# Mutating a nanobody against MJ0905

The target is the uncharacterized protein MJ0905 from Methanocaldococcus jannaschii.

Target sequence: MSLAFIDPMIIRSLNKSKLRKKILYLLYKMYPHGIYLSEISRRVRSDPSNVLGCLKGMNGRYNGHFSLIELGLVECVERGGVKIYKLTDYGKKIVEVLKDQDSDFIESLRW

Starting nanobody, numbered sequentially along the chain: QVQLQESGGGLVQAGGSLRLSCTTSGRRFKPNILSWFRQAPGEEREFVGAIGAKGGRTDYADSVKGRFTISRDNAKNTFYLQMNSLKTEDTAVYYCAARVVLSESRAVARIYWGQGTQVTVSS

Predicted complex (target, then binder):
């Protein structure tokens, strides 16, 4: 399987949302560790509700992009009653392919 | 062992409607996202739309929004593309696809493609 072959659904979702990319690359930096919602929100400078929407999606019928968990790039792990979000092994492989294309974007992030 | 089979393609006049079906089969096949793509001769395969396996979330290419609707029938392991107000530029081979993420492995995601069905829209 070529590194150039990426699921078109992933490309579509990430190209329409800078916030999703920010979250994805933050979790790549933290891999294999997870981080909780408020810390993600602080680092990407976005409200927790927007971040949660990117991670899990919203309930009900929404026309729009599939979430990072729905795409299989991120997982939620519960530890001591607290939800922690981390990149999956699949998500890590996807980011490793994408990061060479996104070097300017990644360099623009502050963390 | 996983198979996706499209049906319902054919010739239709502009302004008309057509409904495509995609039937899935295979042991323990639990897709996360069900989608439709299309490819006209000499062009790249183009996203048409997708629906989440749990239902609710949909996504459509701008070129088909308001005209095409994806739905599913879990009892029949089938999902559909309802195409209304068809235009000649909708002429293409339509492919269904299913995306599976195996939760226990998490490292594996697979895309399964159907063989395609021709839709031809005449003026």
């Amino acid at each position: 399987m070529s590194l150039a072959f990426i699921d078109p659904m992933i490309i579509r979702s990430l190209n329409k949302s800078k916030l999703r990319k920010k979250i994805l690359y933050l979790l790549y930096k933290m891999y294999p560790h997870g981080i909780y919602l408020s810390e993600i929100s602080r680092r990407v400078r976005s409200d927790p509700s927007n971040v949660l929407g990117c991670l899990k999606g919203m309930n009900g019928r929404y026309n729009g992009h599939f979430s990072l968990i729905e795409l299989g790039l991120v997982e939620c792990v519960e530890r001591g009653g607290v939800k922690i979000y981390k990149l999956t092994d699949y998500g890590k492989k996807i980011v490793e392919v994408l990061k060479d294309q996104d070097s300017d974007f990644i360099e623009s992030l502050r963390w | 062992q996983v198979q996706l089979q499209e049906s319902g393609g054919g010739l239709v006049q502009a302004g008309g409607s057509l409904r495509l079906s995609c039937t899935t089969s295979g042991r323990r096949f639990k897709p996360n996202i069900l989608s439709w793509f299309r490819q006209a001769p000499g062009e790249e395969r183009e996203f048409v739309g997708a629906i989440g396996a749990k239902g609710g979330r949909t996504d459509y290419a701008d070129s088909v929004k308001g005209r095409f609707t994806i739905s599913r029938d879990n009892a029949k392991n089938t999902f559909y593309l309802q195409m209304n107000s068809l235009k000649t530029e909708d002429t293409a081979v339509y492919y269904c696809a299913a995306r599976v993420v195996l939760s226990e492995s998490r490292a594996v995601a697979r895309i399964y493609w159907g063989q395609g069905t021709q839709v031809t829209v005449s003026s």

All structures and outcomes described here are computed predictions, not laboratory measurements.

## 1. R99L

Arg99, in the binder's CDR3, forms a salt bridge with target Asp7 and hydrogen bonds with target Tyr90 and the Leu71 backbone. With leucine in its place, predicted affinity falls sharply.

The mutant cannot be placed reliably on the target. A leucine side chain makes no hydrogen bonds, so it probably leaves these polar partners unsatisfied. The starting sequence remains the working design.

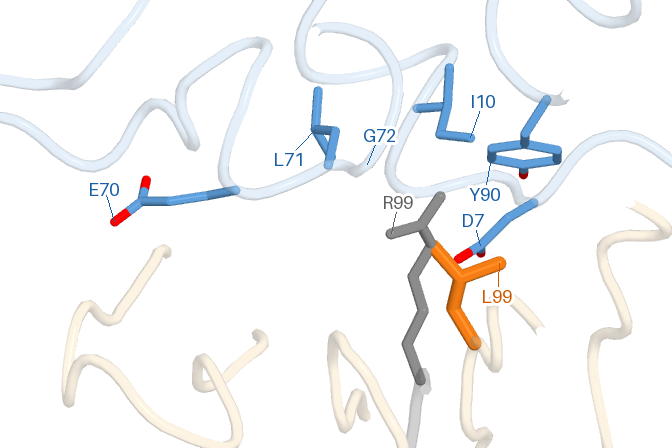
R99L is shown with the old side chain in gray, the new one in orange, and target residues, including Asp7, Leu71 and Tyr90, in blue. Here and below, any dashes link polar atoms that lie close in one sampled model; the discussion ignores those that don't recur across predictions.

## 2. I51L+R57Q+R99K+I111K

In the binder's CDR2, Ile51 grazes target Phe66, while Arg57 lies against that ring and pairs with target Glu70. Binder Arg99 holds its polar contacts, and Ile111 rests on target Asp7. Changing all four is computed to be strongly unfavorable, and the set is dropped.

No dependable binding geometry emerges. Losing the salt bridge to Glu70 may contribute, but no single mutation can be blamed.

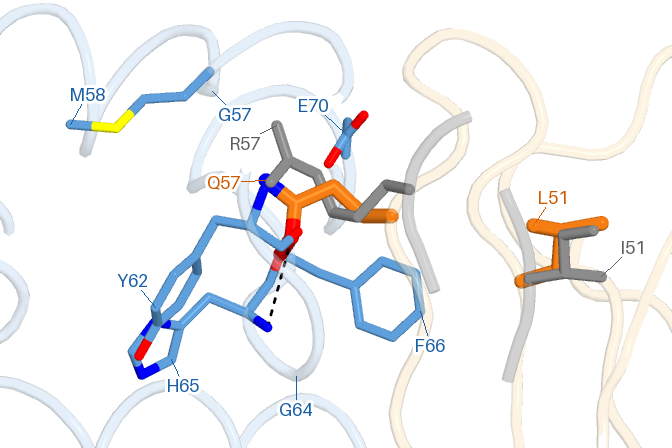
R57Q and I51L are shown with target residues including His65, Phe66 and Glu70.

## 3. G52A+G55S+A107S+I111Y

Binder Gly52 only brushes target Phe66, and Gly55 has no lasting contact. Binder Ala107 skims target Asp89, Tyr90 and Lys93, while Ile111 sits against target Asp7. Predicted affinity rises, and this mutant becomes the working design.

Ala52 now packs against target Phe66 and Glu70, and Ser55 hydrogen bonds to Glu70, whose backbone also gains a bond from binder Asn32. Ser107 settles against Asp89 and Lys93, and Tyr111 adds a hydrogen bond to Asp7. Filling small gaps and offering hydroxyls to acidic residues plausibly helps, though the credit belongs to the set.

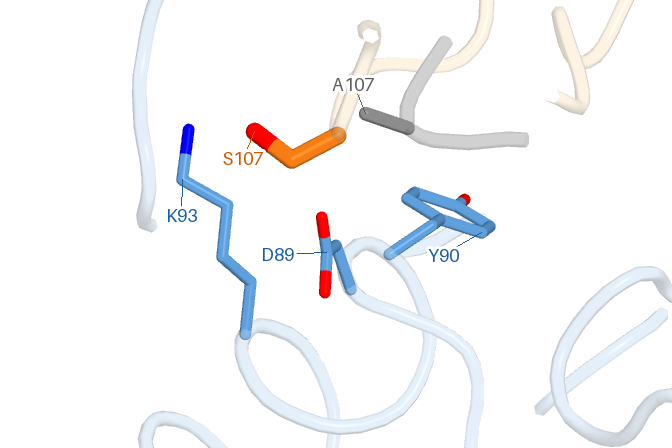
A107S is shown beside target Asp89, Tyr90 and Lys93.

## 4. N32L+A50F+R57F+R99L

Binder Asn32 bonds to the target's Glu70 backbone, and Ala50 touches target Met9 and Phe66. Binder Arg57 and Arg99 form salt bridges with target Glu70 and Asp7, respectively. These replacements bring a large fall in predicted affinity and are discarded.

The modelled complex is too uncertain to interpret. The set includes R99L, already damaging alone, and may also suffer from removing other polar groups or crowding position 50.

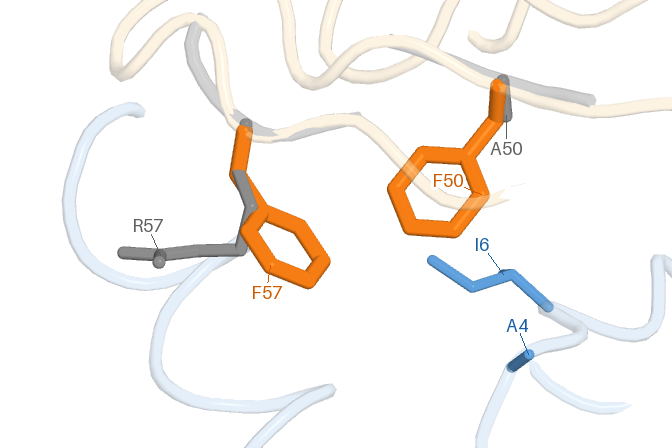
R57F and A50F are shown with target Ala4 and Ile6, the old binder overlaid on the new pose.

## 5. Y111H

Binder Tyr111 lies against target Asp7 and hydrogen bonds to it. Histidine leaves predicted affinity about the same, so the working design keeps tyrosine.

His111 preserves the hydrogen bond without the packing, while neighboring contacts shift in both directions. A smaller polar ring appears to serve about as well here.

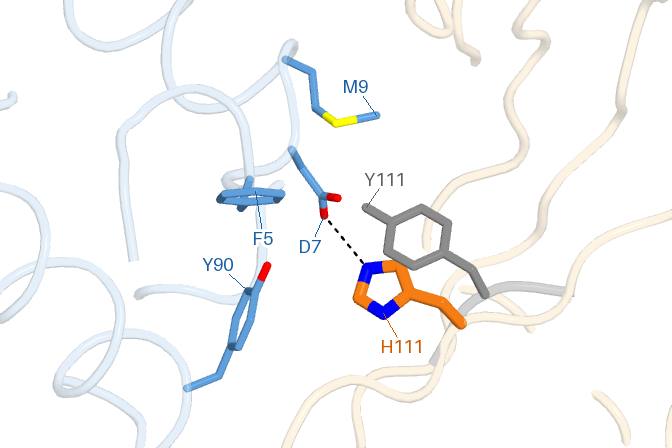
Y111H is shown among target Phe5, Asp7, Met9 and Tyr90.

## 6. K54A+L102P+S105R+V108S

Binder Lys54, Leu102 and Ser105 have no persistent partners on the target, and Val108 only grazes target Tyr90. The combination is computed to be roughly neutral and is not carried forward.

Arg105 gains a salt bridge with target Asp89, while the other three positions remain largely uninvolved. An ion pair at the rim may add little because water competes for both charges, or packing lost elsewhere may offset it.

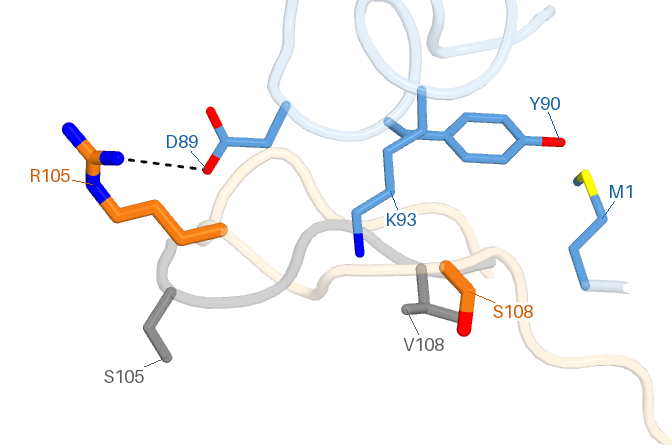
V108S and S105R are shown with target Met1, Asp89, Tyr90 and Lys93.

## 7. S55H+D59Q+R99W+R106N

Binder Ser55 hydrogen bonds to target Glu70, and Asp59 pairs with target Arg12 and bonds to His65. Binder Arg99 engages target Asp7 and Leu71, whereas Arg106 hardly reaches target Asp89. Predicted affinity falls steeply, leaving the working design unchanged.

No trustworthy pose results. Removing two salt bridges while putting a bulky tryptophan at a polar site is a plausible cause, but the effects cannot be separated.

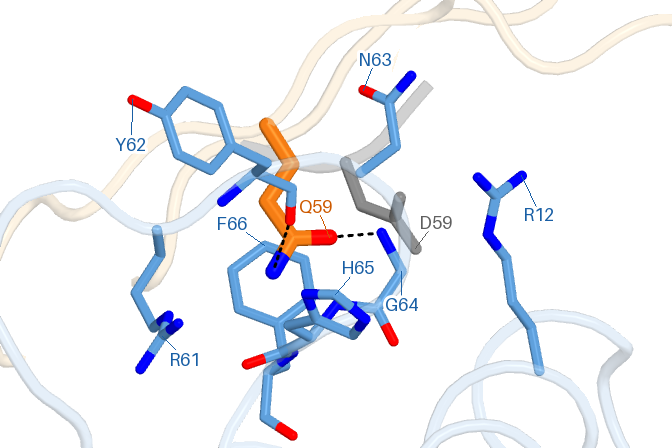
D59Q is shown with target residues including Arg12, His65 and Phe66.

## 8. E104S

Glu104, in the binder's CDR3, makes no consistent contact with the target. Predicted affinity probably falls with serine, and glutamate stays.

Ser104 lightly touches target Glu75 and Asp89. Elsewhere the binder gains hydrogen bonds, while its Arg99 loses packing against target Leu71. These contacts do not clearly explain the result.

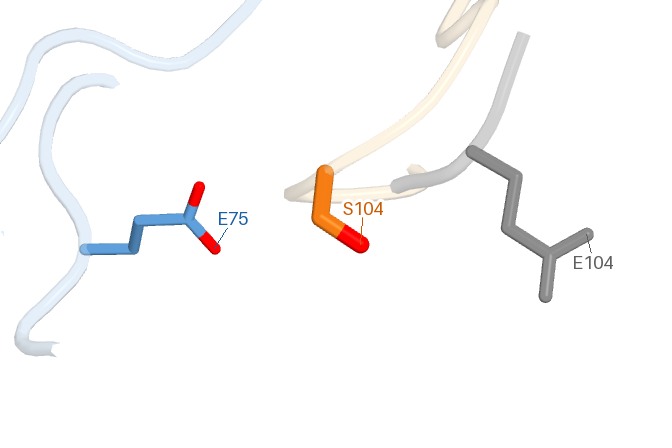
E104S is shown near target Glu75, with the old binder overlaid on the new pose.

## 9. A50W

The methyl group of binder Ala50 sits against target Met9 and Phe66. Tryptophan here is computed to be highly unfavorable and is not kept.

The mutant has no well-defined placement. Although both target residues are hydrophobic, the space beside them is probably too tight for an indole ring.

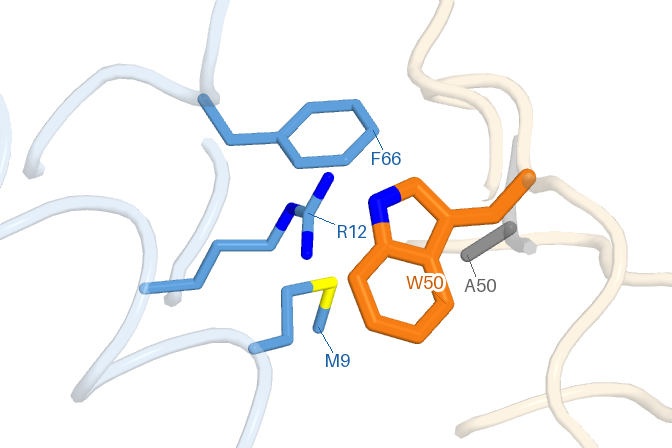
A50W is shown with target Met9, Arg12 and Phe66.

## 10. V108T+A109M

Binder Val108 skims target Tyr90, and Ala109 rests on the same ring. Predicted affinity falls when both change, so the working design stands.

Met109 still touches Tyr90, but Thr108 has no stable contact. Binder Val101, Tyr111 and Arg57 lose packing against target Tyr90, Asp7 and Glu70, respectively, despite gains elsewhere. Either the longer methionine or the more polar threonine may shift how CDR3 sits.

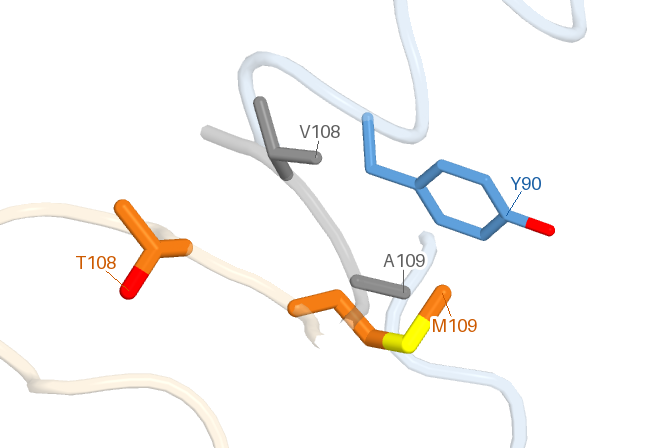
A109M and V108T are shown beside target Tyr90, with the old binder overlaid on the new pose.

## 11. A50F

Binder Ala50, nestled against target Met9 and Phe66, now becomes phenylalanine alone. The fall in predicted affinity is large, and alanine is retained.

As with tryptophan, no reliable complex is modelled. Two aromatic replacements with the same result suggest a size limit: matching a hydrophobic surface helps only if the side chain fits.

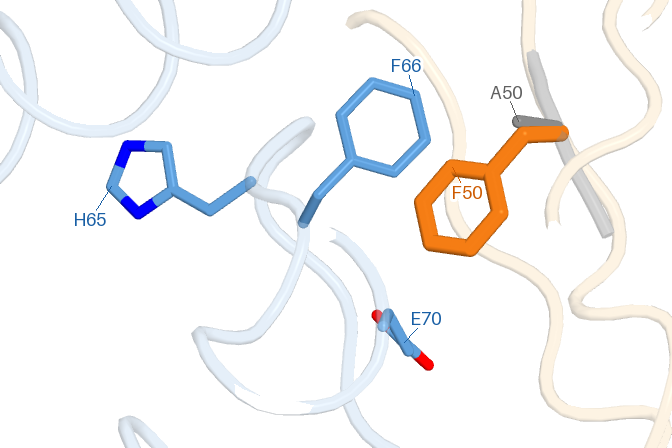
A50F is shown with target His65, Phe66 and Glu70, the old binder overlaid on the new pose.

## 12. T58Y+V101F

Binder Thr58 makes glancing contact with target Asn63, Gly64 and Phe66, while Val101 leans on target Tyr90. The pair is computed to be favorable and enters the working design.

Tyr58 packs against target Tyr62 and Asn63, and its backbone bonds to those of Tyr62 and Gly64. Phe101 spans target Gly72 and Tyr90. Either ring could help by covering more surface, but this mutant alone cannot tell them apart.

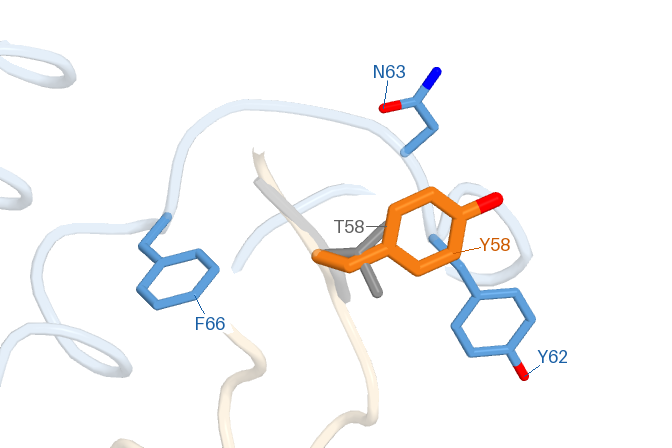
T58Y is shown beside target Tyr62, Asn63 and Phe66.

## 13. R99K

In the current working design, Arg99 hydrogen bonds to the backbone of target Leu71. Predicted affinity holds steady with lysine, and arginine stays.

Lys99 keeps that bond, forms a salt bridge with target Asp7, and both touches and bonds to target Tyr90. Another long, positively charged donor seems an adequate substitute, which hints that the other mutations mattered in mutant 2, although the background differs.

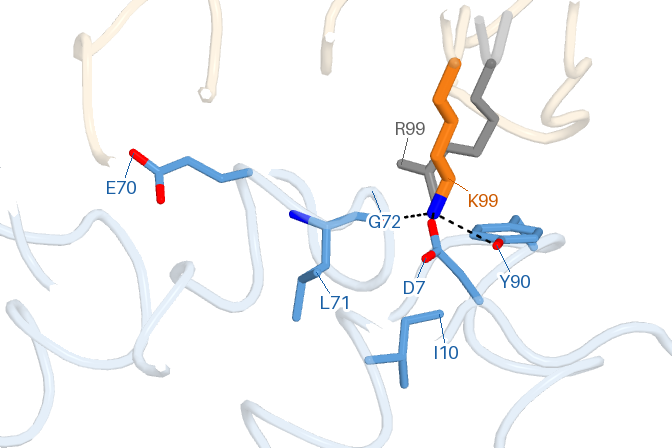
R99K is shown with target residues including Asp7, Leu71 and Tyr90.

## 14. G56L+S107Q

Binder Gly56 just reaches target Tyr62. Binder Ser107 lies against target Asp89 and bonds through its own backbone to target Lys93. Enlarging both makes predicted affinity fall sharply, and neither change is kept.

Leu56 meets target Arg61, and Gln107 moves to target Gly72 and Thr88. Meanwhile, binder Ala52 loses its packing against target Phe66, and Ser55 its bond to target Glu70. The added bulk, or the loss of glycine's flexibility, may displace the loops from better contacts.

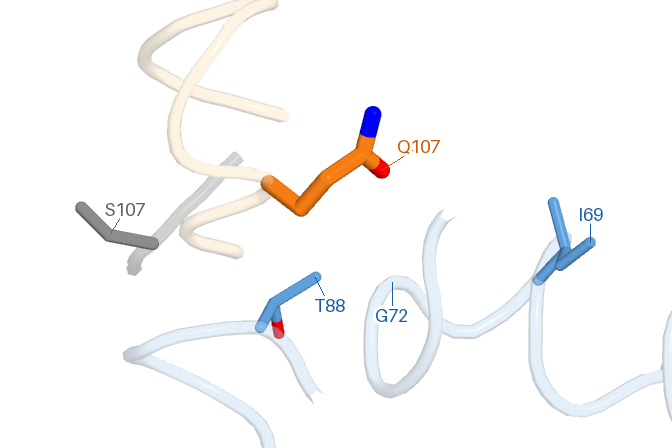
S107Q is shown with target Ile69, Gly72 and Thr88, the old binder overlaid on the new pose.

## 15. R99N

Binder Arg99, bonded to the target's Leu71 backbone, is exchanged for the shorter, uncharged asparagine. Predicted affinity is essentially unchanged, and the working design keeps arginine.

Asn99 rests against target Asp7 and hydrogen bonds to target Tyr90. Positive charge therefore seems dispensable in this background. Arginine, lysine and asparagine all offer hydrogen bonds that leucine cannot, though leucine was tested only in earlier designs.

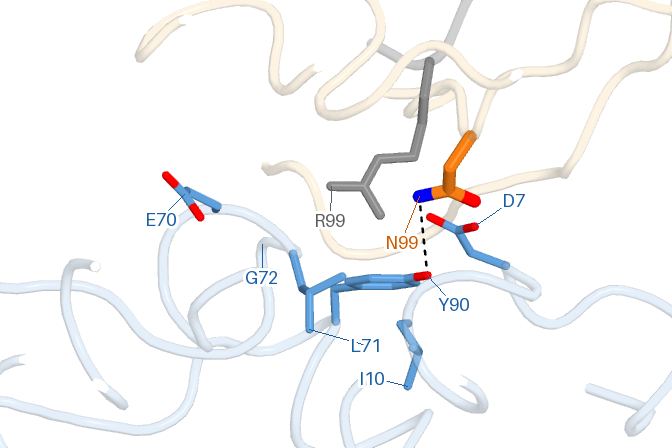
R99N is shown with target residues including Asp7, Leu71 and Tyr90.

## 16. Y58T

Binder Tyr58 lies against target Tyr62 and Asn63, with backbone bonds to Tyr62 and Gly64. When threonine is restored, predicted affinity rises, making this mutant the working design.

Thr58 again touches the target only lightly, but binder Ile33 regains target Met9 and binder Asp59 regains target Phe66. Tyrosine's contacts may have come at the expense of this central packing. The design now differs from mutant 3 only by V101F, which identifies phenylalanine as the useful half of mutant 12.

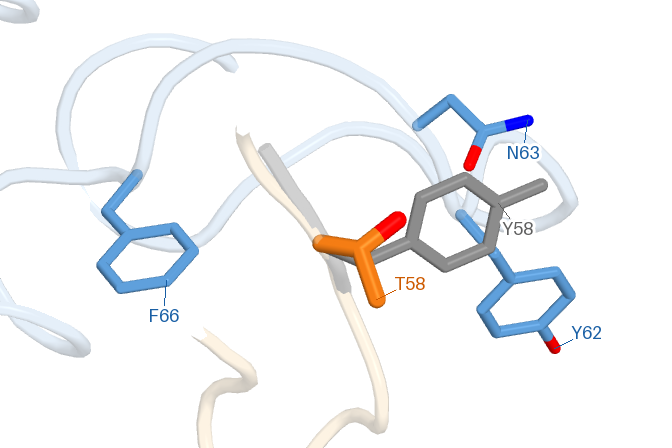
Y58T is shown beside target Tyr62, Asn63 and Phe66.

## 17. S55Y+R57T

Binder Ser55 touches and hydrogen bonds to target Glu70. Binder Arg57 forms a salt bridge with that glutamate and also covers target Phe66. The double mutation is computed to be unfavorable and is set aside.

Tyr55 meets Glu70 without a hydrogen bond, while Thr57 still touches Phe66 but offers Glu70 only a neutral hydrogen bond. Poorer polar pairing with the carboxylate is a likely cause, with neither mutation tested alone.

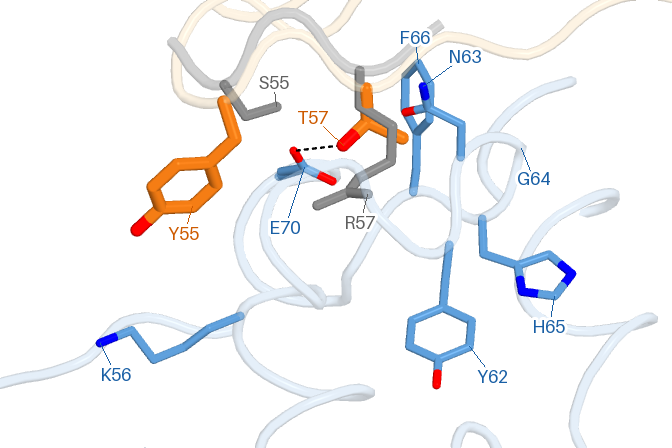
R57T and S55Y are shown with target residues including Tyr62, Phe66 and Glu70.

## What the predictions favor

The best design is mutant 16, which carries G52A+G55S+V101F+A107S+I111Y. Its predicted affinity is far above that of the starting nanobody, and its interface is modelled with confidence.

Final sequence: QVQLQESGGGLVQAGGSLRLSCTTSGRRFKPNILSWFRQAPGEEREFVGAIAAKSGRTDYADSVKGRFTISRDNAKNTFYLQMNSLKTEDTAVYYCAARVFLSESRSVARYYWGQGTQVTVSS

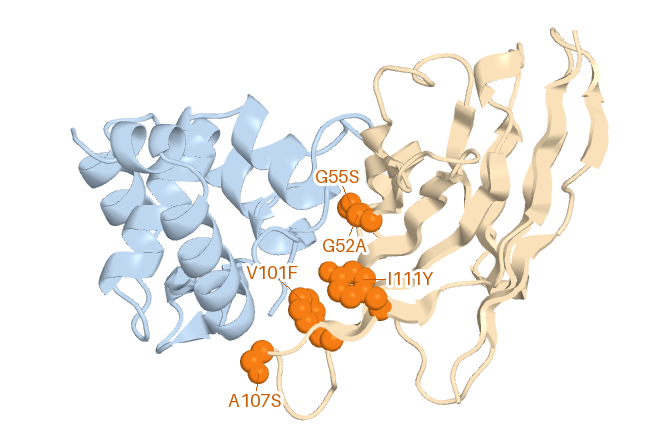
The final complex is shown with the target in pale blue, the binder in pale orange, and side chains that differ from the start as orange spheres.

The predictions favor a close hydrophobic fit over target Pro8, Met9 and Phe66, supplied by binder Ile33, Phe37, Phe47, Ala50 and Ala52. Polar partners surround it: binder Ser55 and Arg57 offer a hydroxyl and a positive charge to target Glu70, while the binder's acidic Asp59 and Tyr60 backbone engage target Arg12.

In CDR3, they favor a hydrogen-bonding side chain at 99, where arginine, lysine and asparagine perform similarly, and phenylalanine at 101 against target Gly72 and Tyr90. Tyrosine or histidine at 111 suits target Asp7. Small residues at 107 and 109 appear to suit the target helix bearing Asp89, Tyr90 and Lys93.

The clearest things to avoid are aromatic bulk at binder position 50 and leucine at 99. Tyrosine at 58 is also disfavored despite its extra contacts, and Glu104 is probably best retained. Large side chains at 55, 56, 107 and 109, and the loss of Arg57 or Asp59, deserve caution, although the predictions against them come only from combined mutations.